The target is a glutathione-dependent peroxiredoxin from Pseudomonadota: MMLSTPLPSTTLWRLDEQGVSSGNSLQWLGQGKVLLIGVPGAFTPTCSNQHLPGLLASKDALQAAGITMLACMAVNDAFVMAAWGRQLGAEESIQMLSDGQAELTLALGLQQDASARGMGIRCKRFALLLENGVITRTWVDEPGRFELTSAEHILAELG

The starting design is an 82-residue minibinder: SRRLYERALRLFSEEERRFFREYRRELERARSVREARRVLEARLREVERELSERQAFRFSVAAWSALIEVVLELRRARRRRQ

This is the structural model for those sequences.
């Protein structure tokens, strides 16, 4: 039996009309039923051509399963995350959040060392189901894999 | 969502439409989510090889939308049998 765990309270970043804003992870993600996706990096092929398109395609089904917010984080700055969200057409569907200091990534223990690819410390590909700020489900894909965190896998497990 | 899918379809070239029709036929024969996923992955690899980066991206948006429809249909069929 896996114990439910509060989402770590850390700083996240996003680009809004005022510029780059910082905020508390629990303040931004702590209400309702949130699906938080972590990806190794914005603009990378799997994230851009598979993971995010699948999530976008699943929005209505995820909402029917009770999800009130979709969010995506990566260890990239807020400018990169916002530009990536615009390219994907995700701006009105998925909150594109920067874990640019890797603070939430490290607090979750979901880091990977991508220095061999010139990317430094990044998060693993993961998905968290958050219920009022508490992690109730966790999916993590092994490096190089995209299966357990896919929208179709998550939909199957939620329904 | 549905709007992204419809927009992608409107922008398809003749070659993209041919790839997508072939994909749809294969997808409709899938009997499980795993089989449908394999069909998608194989077709995406082909598209990435044969089409430009921009074409491959819009194909993937449409392809994932179609996959999710099949996943939901398979779930509904399973529930009706239970």

The site includes target helix residues Asn49 to Ala61, Leu88 and Glu152, plus loop residue Phe146. Binder helix 4 lies across it, helped by helices 1 and 3. All structures and outcomes here are computed rather than measured, so real binding may differ. Edits always name binder residues and are made to the incumbent, the best design so far.

## Round 1

Binder Trp64 hydrogen-bonds to the target's Asn49 backbone and touches its Gln50, Pro53, Gly54, Phe146 and Glu152. Is p.Trp64Tyr likely to make the binder stickier?

Result: Yes, it is predicted to be far stickier and becomes the incumbent. Tyrosine still covers target Gln50, Pro53 and Gly54 and hydrogen-bonds to Gln50. Its smaller, polar-tipped ring may fit better.

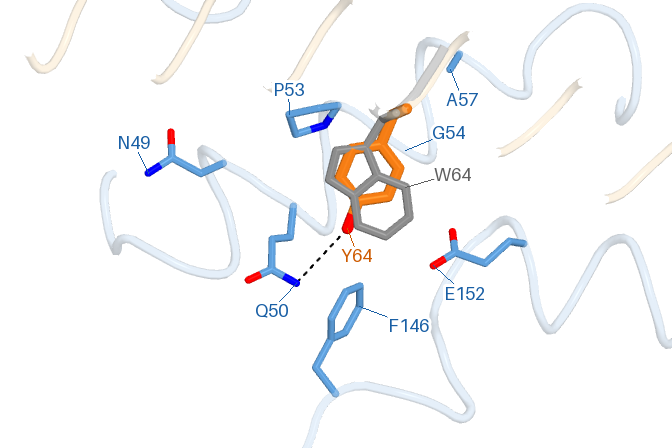
p.Trp64Tyr, old side chain gray and new orange, with target Gln50, Pro53 and Gly54 in blue. Dashes in these pictures mark polar contacts in a single prediction; the description keeps to bonds found in a majority of the models.

## Round 2

Binder Tyr64 bonds to target Gln50, while binder Ser65 grazes target Ala57. What does p.Tyr64Trp/p.Ser65Lys do to binding?

Result: It greatly weakens predicted binding, leaving no reliable placement. Restoring tryptophan plausibly undoes the earlier gain, though lysine may contribute.

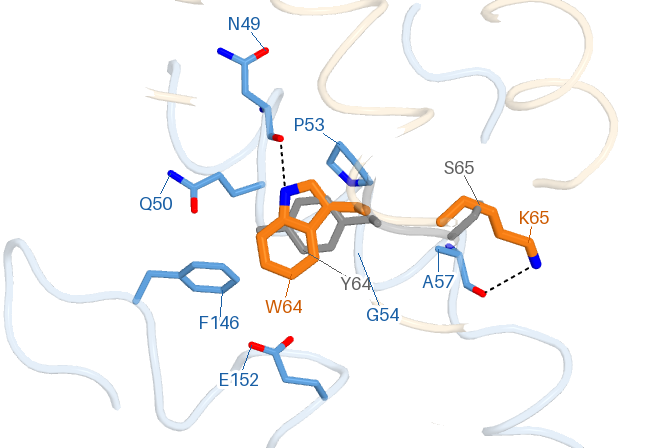
p.Tyr64Trp/p.Ser65Lys near target Gln50, Pro53 and Ala57.

## Round 3

Binder Glu22, on helix 2, makes no lasting target contact. Would p.Glu22Arg make the binder better?

Result: Probably not; it looks far worse. Arginine also stays off the target, so contacts do not explain the drop.

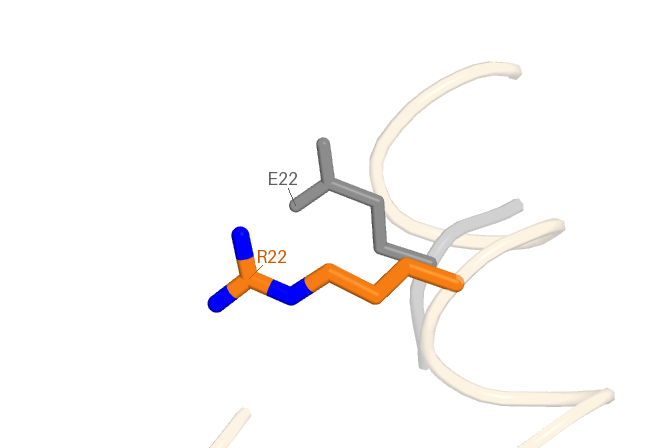
p.Glu22Arg, with no target residue near enough to draw.

## Round 4

Binder Leu67 touches target Glu152; binder Arg75 bonds to the target's Leu155 backbone and meets its Gly159. Is p.Leu67Met/p.Arg75Ala likely to make the binder stickier?

Result: No, it is predicted to be much less sticky. Methionine keeps leucine's contact, but alanine reaches nothing, and binder Tyr64 loses its hydrogen bond. Helix 4 may sit less securely.

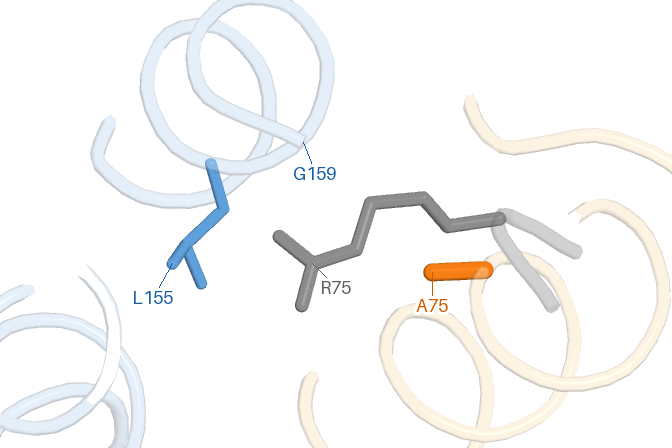
p.Arg75Ala beside target Leu155 and Gly159.

## Round 5

In the binder, Ala8 has no steady partner, Ser60 bonds to target Asn49's backbone, Ser65 grazes target Ala57, and Leu67 touches target Glu152. What does p.Ala8Met/p.Ser60Ala/p.Ser65Phe/p.Leu67Tyr do to binding?

Result: It strengthens predicted binding, and all four edits are kept. Alanine rests against target Asn49, phenylalanine covers target Leu56 and Ala57, and tyrosine hydrogen-bonds to target Glu152; methionine finds no partner. Nonpolar burial and the new bond may both help, but no edit is isolated.

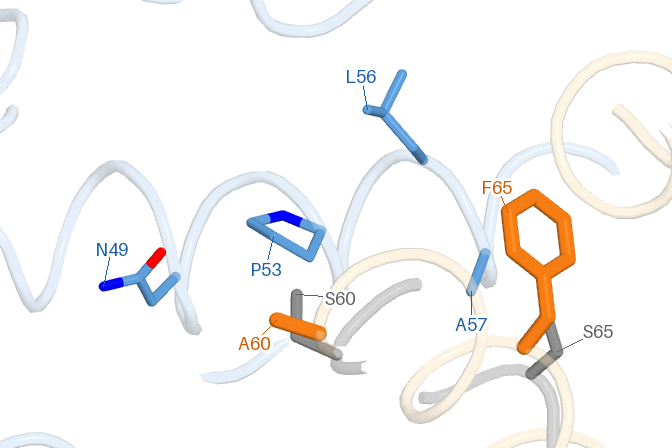
p.Ser60Ala/p.Ser65Phe with target Asn49, Pro53, Leu56 and Ala57.

## Round 6

Binder Phe57 lies against target Gln87 and Leu88; binder Leu72 brushes target Ala61 and Leu155. Would p.Phe57Ala/p.Leu72Gln make the binder better?

Result: Probably not; it looks about unchanged, so the incumbent stays. Alanine retains target Gln87, while glutamine makes no steady contact. Neither old side chain seems essential. Binder Arg37, Tyr64 and Arg75 lose hydrogen bonds, so contacts alone would suggest a worse outcome.

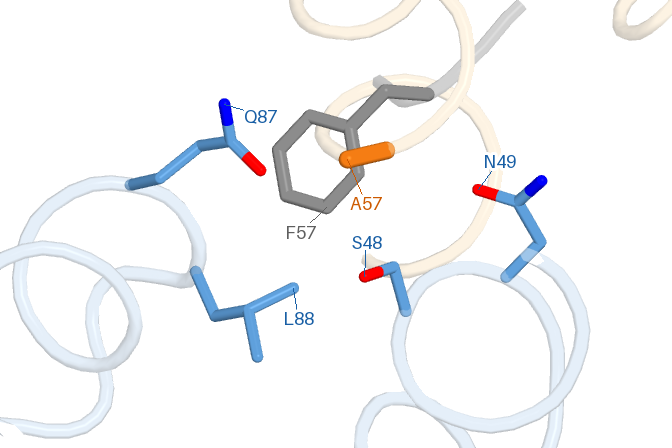
p.Phe57Ala near target Gln87 and Leu88.

## Round 7

Binder Arg37 bonds to target Phe146's backbone and salt-bridges target Glu152. Binder Tyr64 and Arg75 bond to the target's Gln50 and Glu152 backbone respectively; binder Leu72 makes only glancing contact. Is p.Arg37Leu/p.Tyr64Trp/p.Leu72Ile/p.Arg75Ala likely to make the binder stickier?

Result: No, it is modelled as far less sticky, with no dependable pose. Removing several polar anchors together may be responsible.

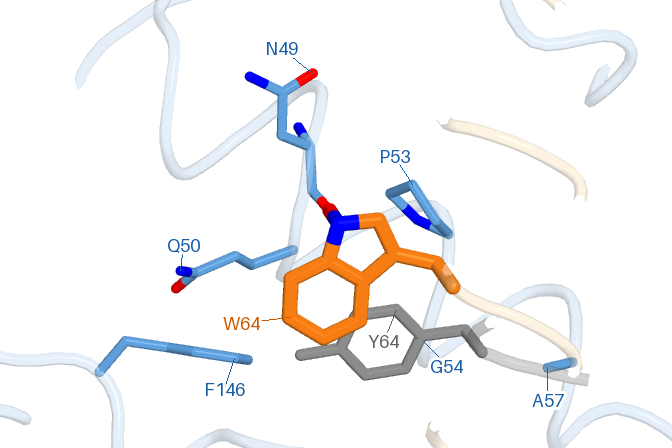
p.Tyr64Trp beside target Gln50, Pro53 and Gly54.

## Round 8

Binder Leu44 and Tyr64 meet target Gln50, binder Phe65 covers target Leu56 and Ala57, and binder Tyr67 bonds to target Glu152. What does p.Leu44Tyr/p.Tyr64Asn/p.Phe65Trp/p.Tyr67Leu do to binding?

Result: It sharply weakens predicted binding. The new tyrosine and asparagine both bond to target Asn49, but tryptophan misses target Leu56 and leucine scarcely reaches target Glu152. The new bonds apparently cannot replace the lost aromatic packing.

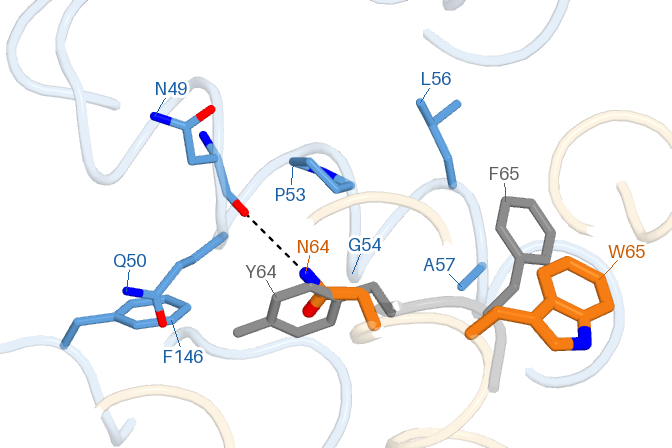
p.Tyr64Asn/p.Phe65Trp with target Asn49, Pro53, Leu56 and Ala57.

## Round 9

Binder Arg37 holds target Phe146 and Glu152, while binder Glu41 grazes target Gln50. Would p.Arg37Thr/p.Glu41Asn make the binder better?

Result: Probably not; it looks far worse and cannot be placed confidently. Threonine lacks arginine's reach and charge, a plausible cause, although the edits are not separated.

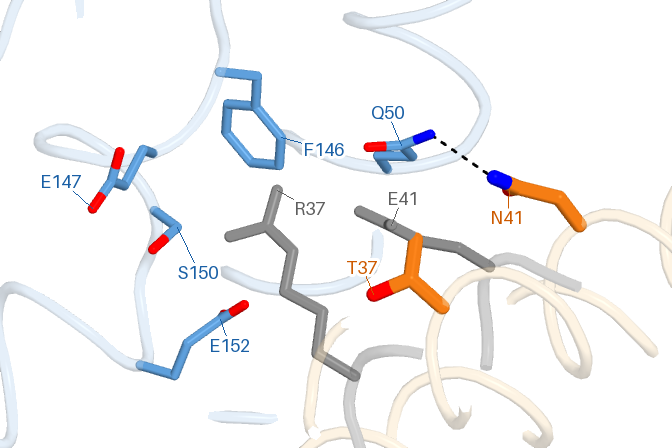
p.Arg37Thr/p.Glu41Asn near target Gln50, Phe146 and Glu152.

## Round 10

Binder Arg75 bonds to target Glu152's backbone and touches target Ala156. Is p.Arg75Phe likely to make the binder stickier?

Result: No, predicted binding is about unchanged, and the incumbent stays. The ring lies on target Leu155 and Ala156, perhaps trading a hydrogen bond for comparable nonpolar packing.

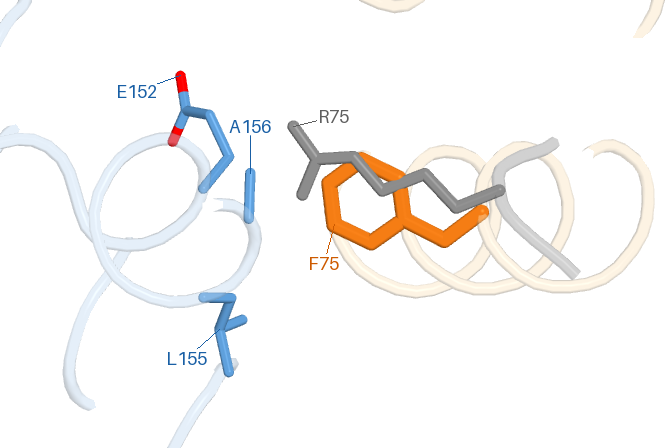
p.Arg75Phe beside target Glu152, Leu155 and Ala156.

## Round 11

Binder Ala56 and Arg58, on helix 4, lack steady target contacts. What does p.Ala56Leu/p.Arg58His do to binding?

Result: It strengthens predicted binding, and both edits are kept. Leucine reaches target Asn49, while histidine stays clear. Binder Glu41 gains a hydrogen bond to target Gln50, though binder Arg37 loses its salt bridge. Leucine's extra length may extend the interface, but its share is untested.

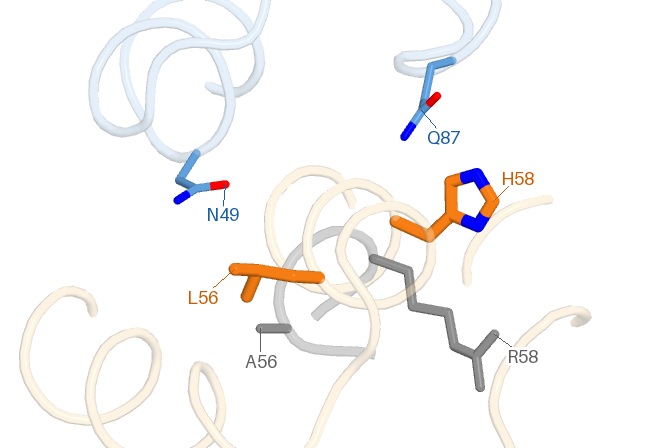
p.Ala56Leu/p.Arg58His with target Asn49 and Gln87.

## Round 12

Binder Arg37, Ala60 and Ile68 contact target Phe146, Asn49 and Ala57 respectively. Would p.Arg37Gln/p.Ala60Gln/p.Ile68His make the binder better?

Result: Probably not; it looks much worse, and no trustworthy pose emerges. Lost charge or larger polar groups in snug spaces could be the cause.

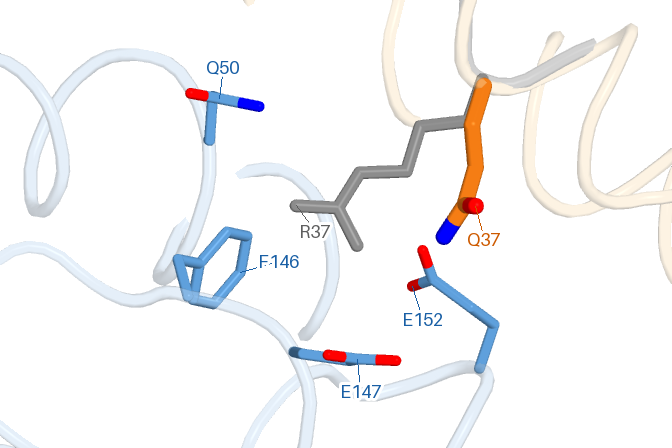
p.Arg37Gln, overlaid on the earlier design's pose, near target Phe146, Glu147 and Glu152.

## Round 13

Binder Ser1 brushes target Leu56 and Asp60. On binder helix 3, Glu41 bonds to target Gln50, and Leu44 grazes target Asn49 and Gln50. Is p.Ser1Thr/p.Glu41Asp/p.Leu44Val likely to make the binder stickier?

Result: No, it is expected to be far less sticky. Threonine's backbone bonds to that of target Leu56, but aspartate and valine lose touch with the target, probably because they are shorter.

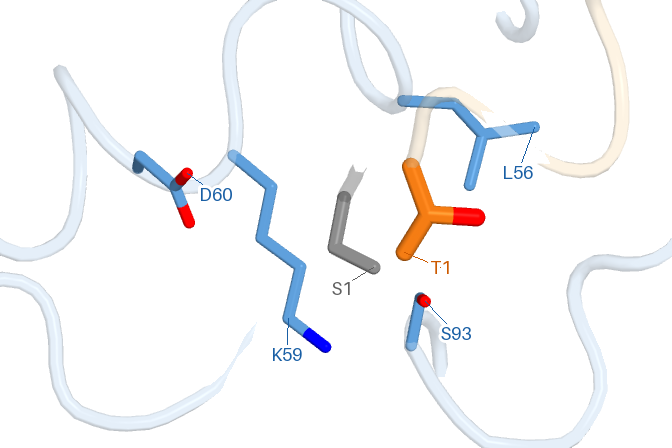
p.Ser1Thr beside target Leu56 and Asp60.

## Round 14

Binder Glu22 and Glu53 have no lasting target partners; binder Phe57 touches target Ser48, Gln87 and Leu88. What does p.Glu22Arg/p.Glu53Ser/p.Phe57Ala do to binding?

Result: It strengthens predicted binding, and all three edits are kept. Alanine meets target Gln87, serine grazes it, and binder Val61 gains contact with target Leu56. Smaller side chains may let helix 4 settle closer. Since p.Glu22Arg alone fares badly in round 3, context seems to matter.

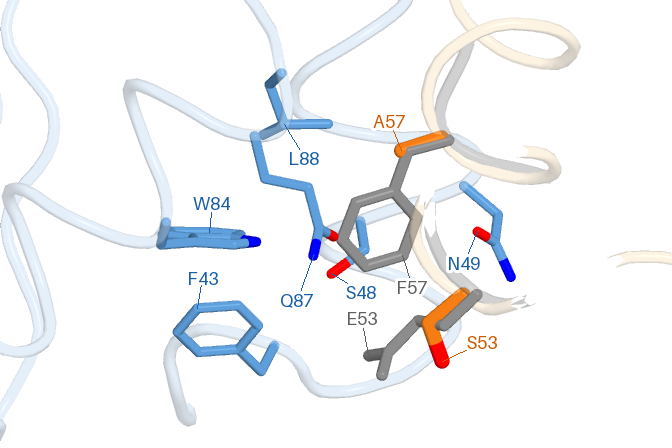
p.Glu53Ser/p.Phe57Ala near target Ser48, Gln87 and Leu88.

## Round 15

Binder Leu44 only skims target Asn49 and Gln50. Would p.Leu44Gln make the binder better?

Result: Probably not; it looks far worse. Glutamine still brushes target Gln50, but binder Glu41 and Tyr64 lose their bonds to it, and binder Leu56 leaves target Asn49. Leucine at 44 may position its neighbours through nonpolar packing.

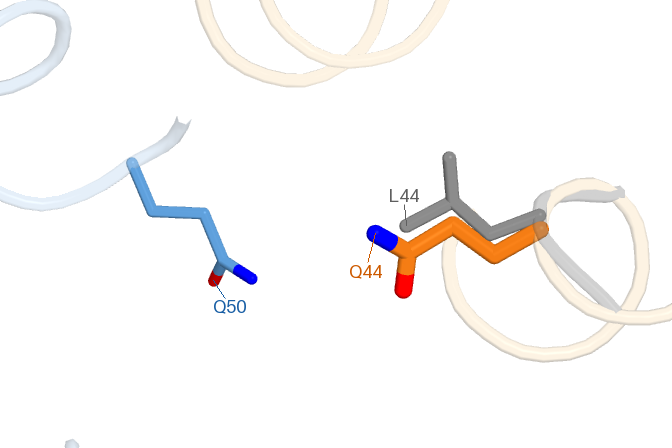
p.Leu44Gln beside target Gln50, with the old binder overlaid on the new pose.

## Round 16

Binder Ala60 touches target Asn49 and Pro53, binder Tyr64 covers target Gln50, Pro53 and Gly54, and binder Ile68 meets target Ala57. Is p.Ala60Leu/p.Tyr64Ala/p.Ile68Ser likely to make the binder stickier?

Result: No, it is predicted to be much less sticky, with no reliable placement. Two edits presumably hollow out the interface, while leucine may crowd it.

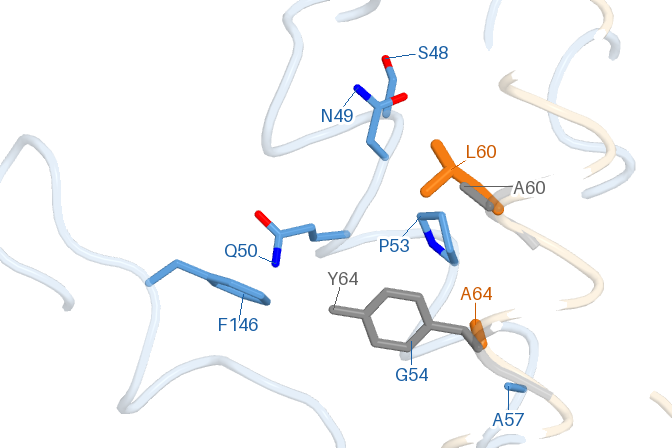
p.Ala60Leu/p.Tyr64Ala, overlaid on the earlier design's pose, with target Asn49, Gln50 and Pro53.

## Round 17

Binder Met8 brushes target Leu88 and Gly89; binder Ile68 rests on target Ala57. What does p.Met8Leu/p.Ile68Ala do to binding?

Result: It greatly weakens predicted binding. Leucine loses contact, alanine hardly reaches target Ala57, and binder Arg37, Glu41 and Tyr64 lose hydrogen bonds. Isoleucine's bulk may brace the interface, though either edit could matter.

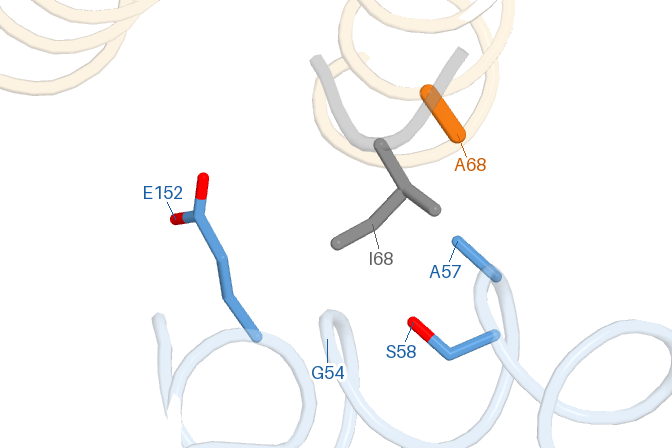
p.Ile68Ala near target Gly54, Ala57 and Ser58.

## What this target wants

The best design comes from round 14 and is predicted to be far better than the start: SRRLYERMLRLFSEEERRFFRRYRRELERARSVREARRVLEARLREVERELSSRQLAHFAVAAYFAYIEVVLELRRARRRRQ

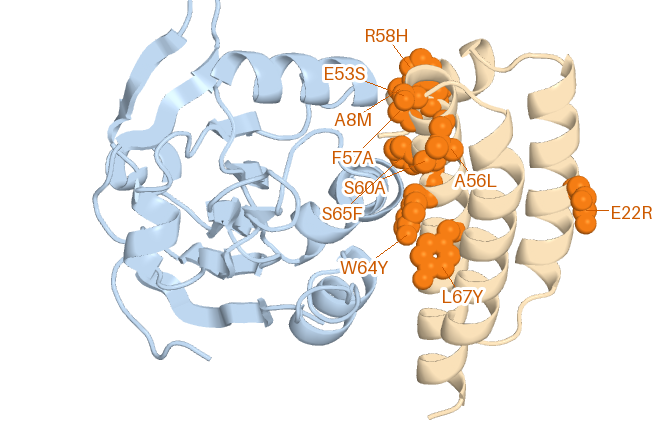
The final complex, target pale blue and binder pale orange, with side chains changed from the start as orange spheres.

The predictions favor an interface centred on binder Tyr64, which covers target Pro53 and Gly54 and bonds to target Gln50. Around it on helix 4, they favor a nonpolar set: Leu56 and small Ala60 against target Asn49, Val61 and Phe65 against target Leu56, and Ile68 against target Ala57.

At the edges, they favor long polar side chains: binder Arg37 by target Phe146, Glu147 and Glu152, binder Glu41 by target Gln50, and binder Tyr67 by target Glu152. Binder position 75 accepts arginine or phenylalanine, and 57 can be small.

They disfavor replacing binder Tyr64 or the lightly touching Leu44. With less certainty, because those edits come in groups, they also disfavor shortening binder residues 37, 41, 68 or 75, or putting bulk at 60.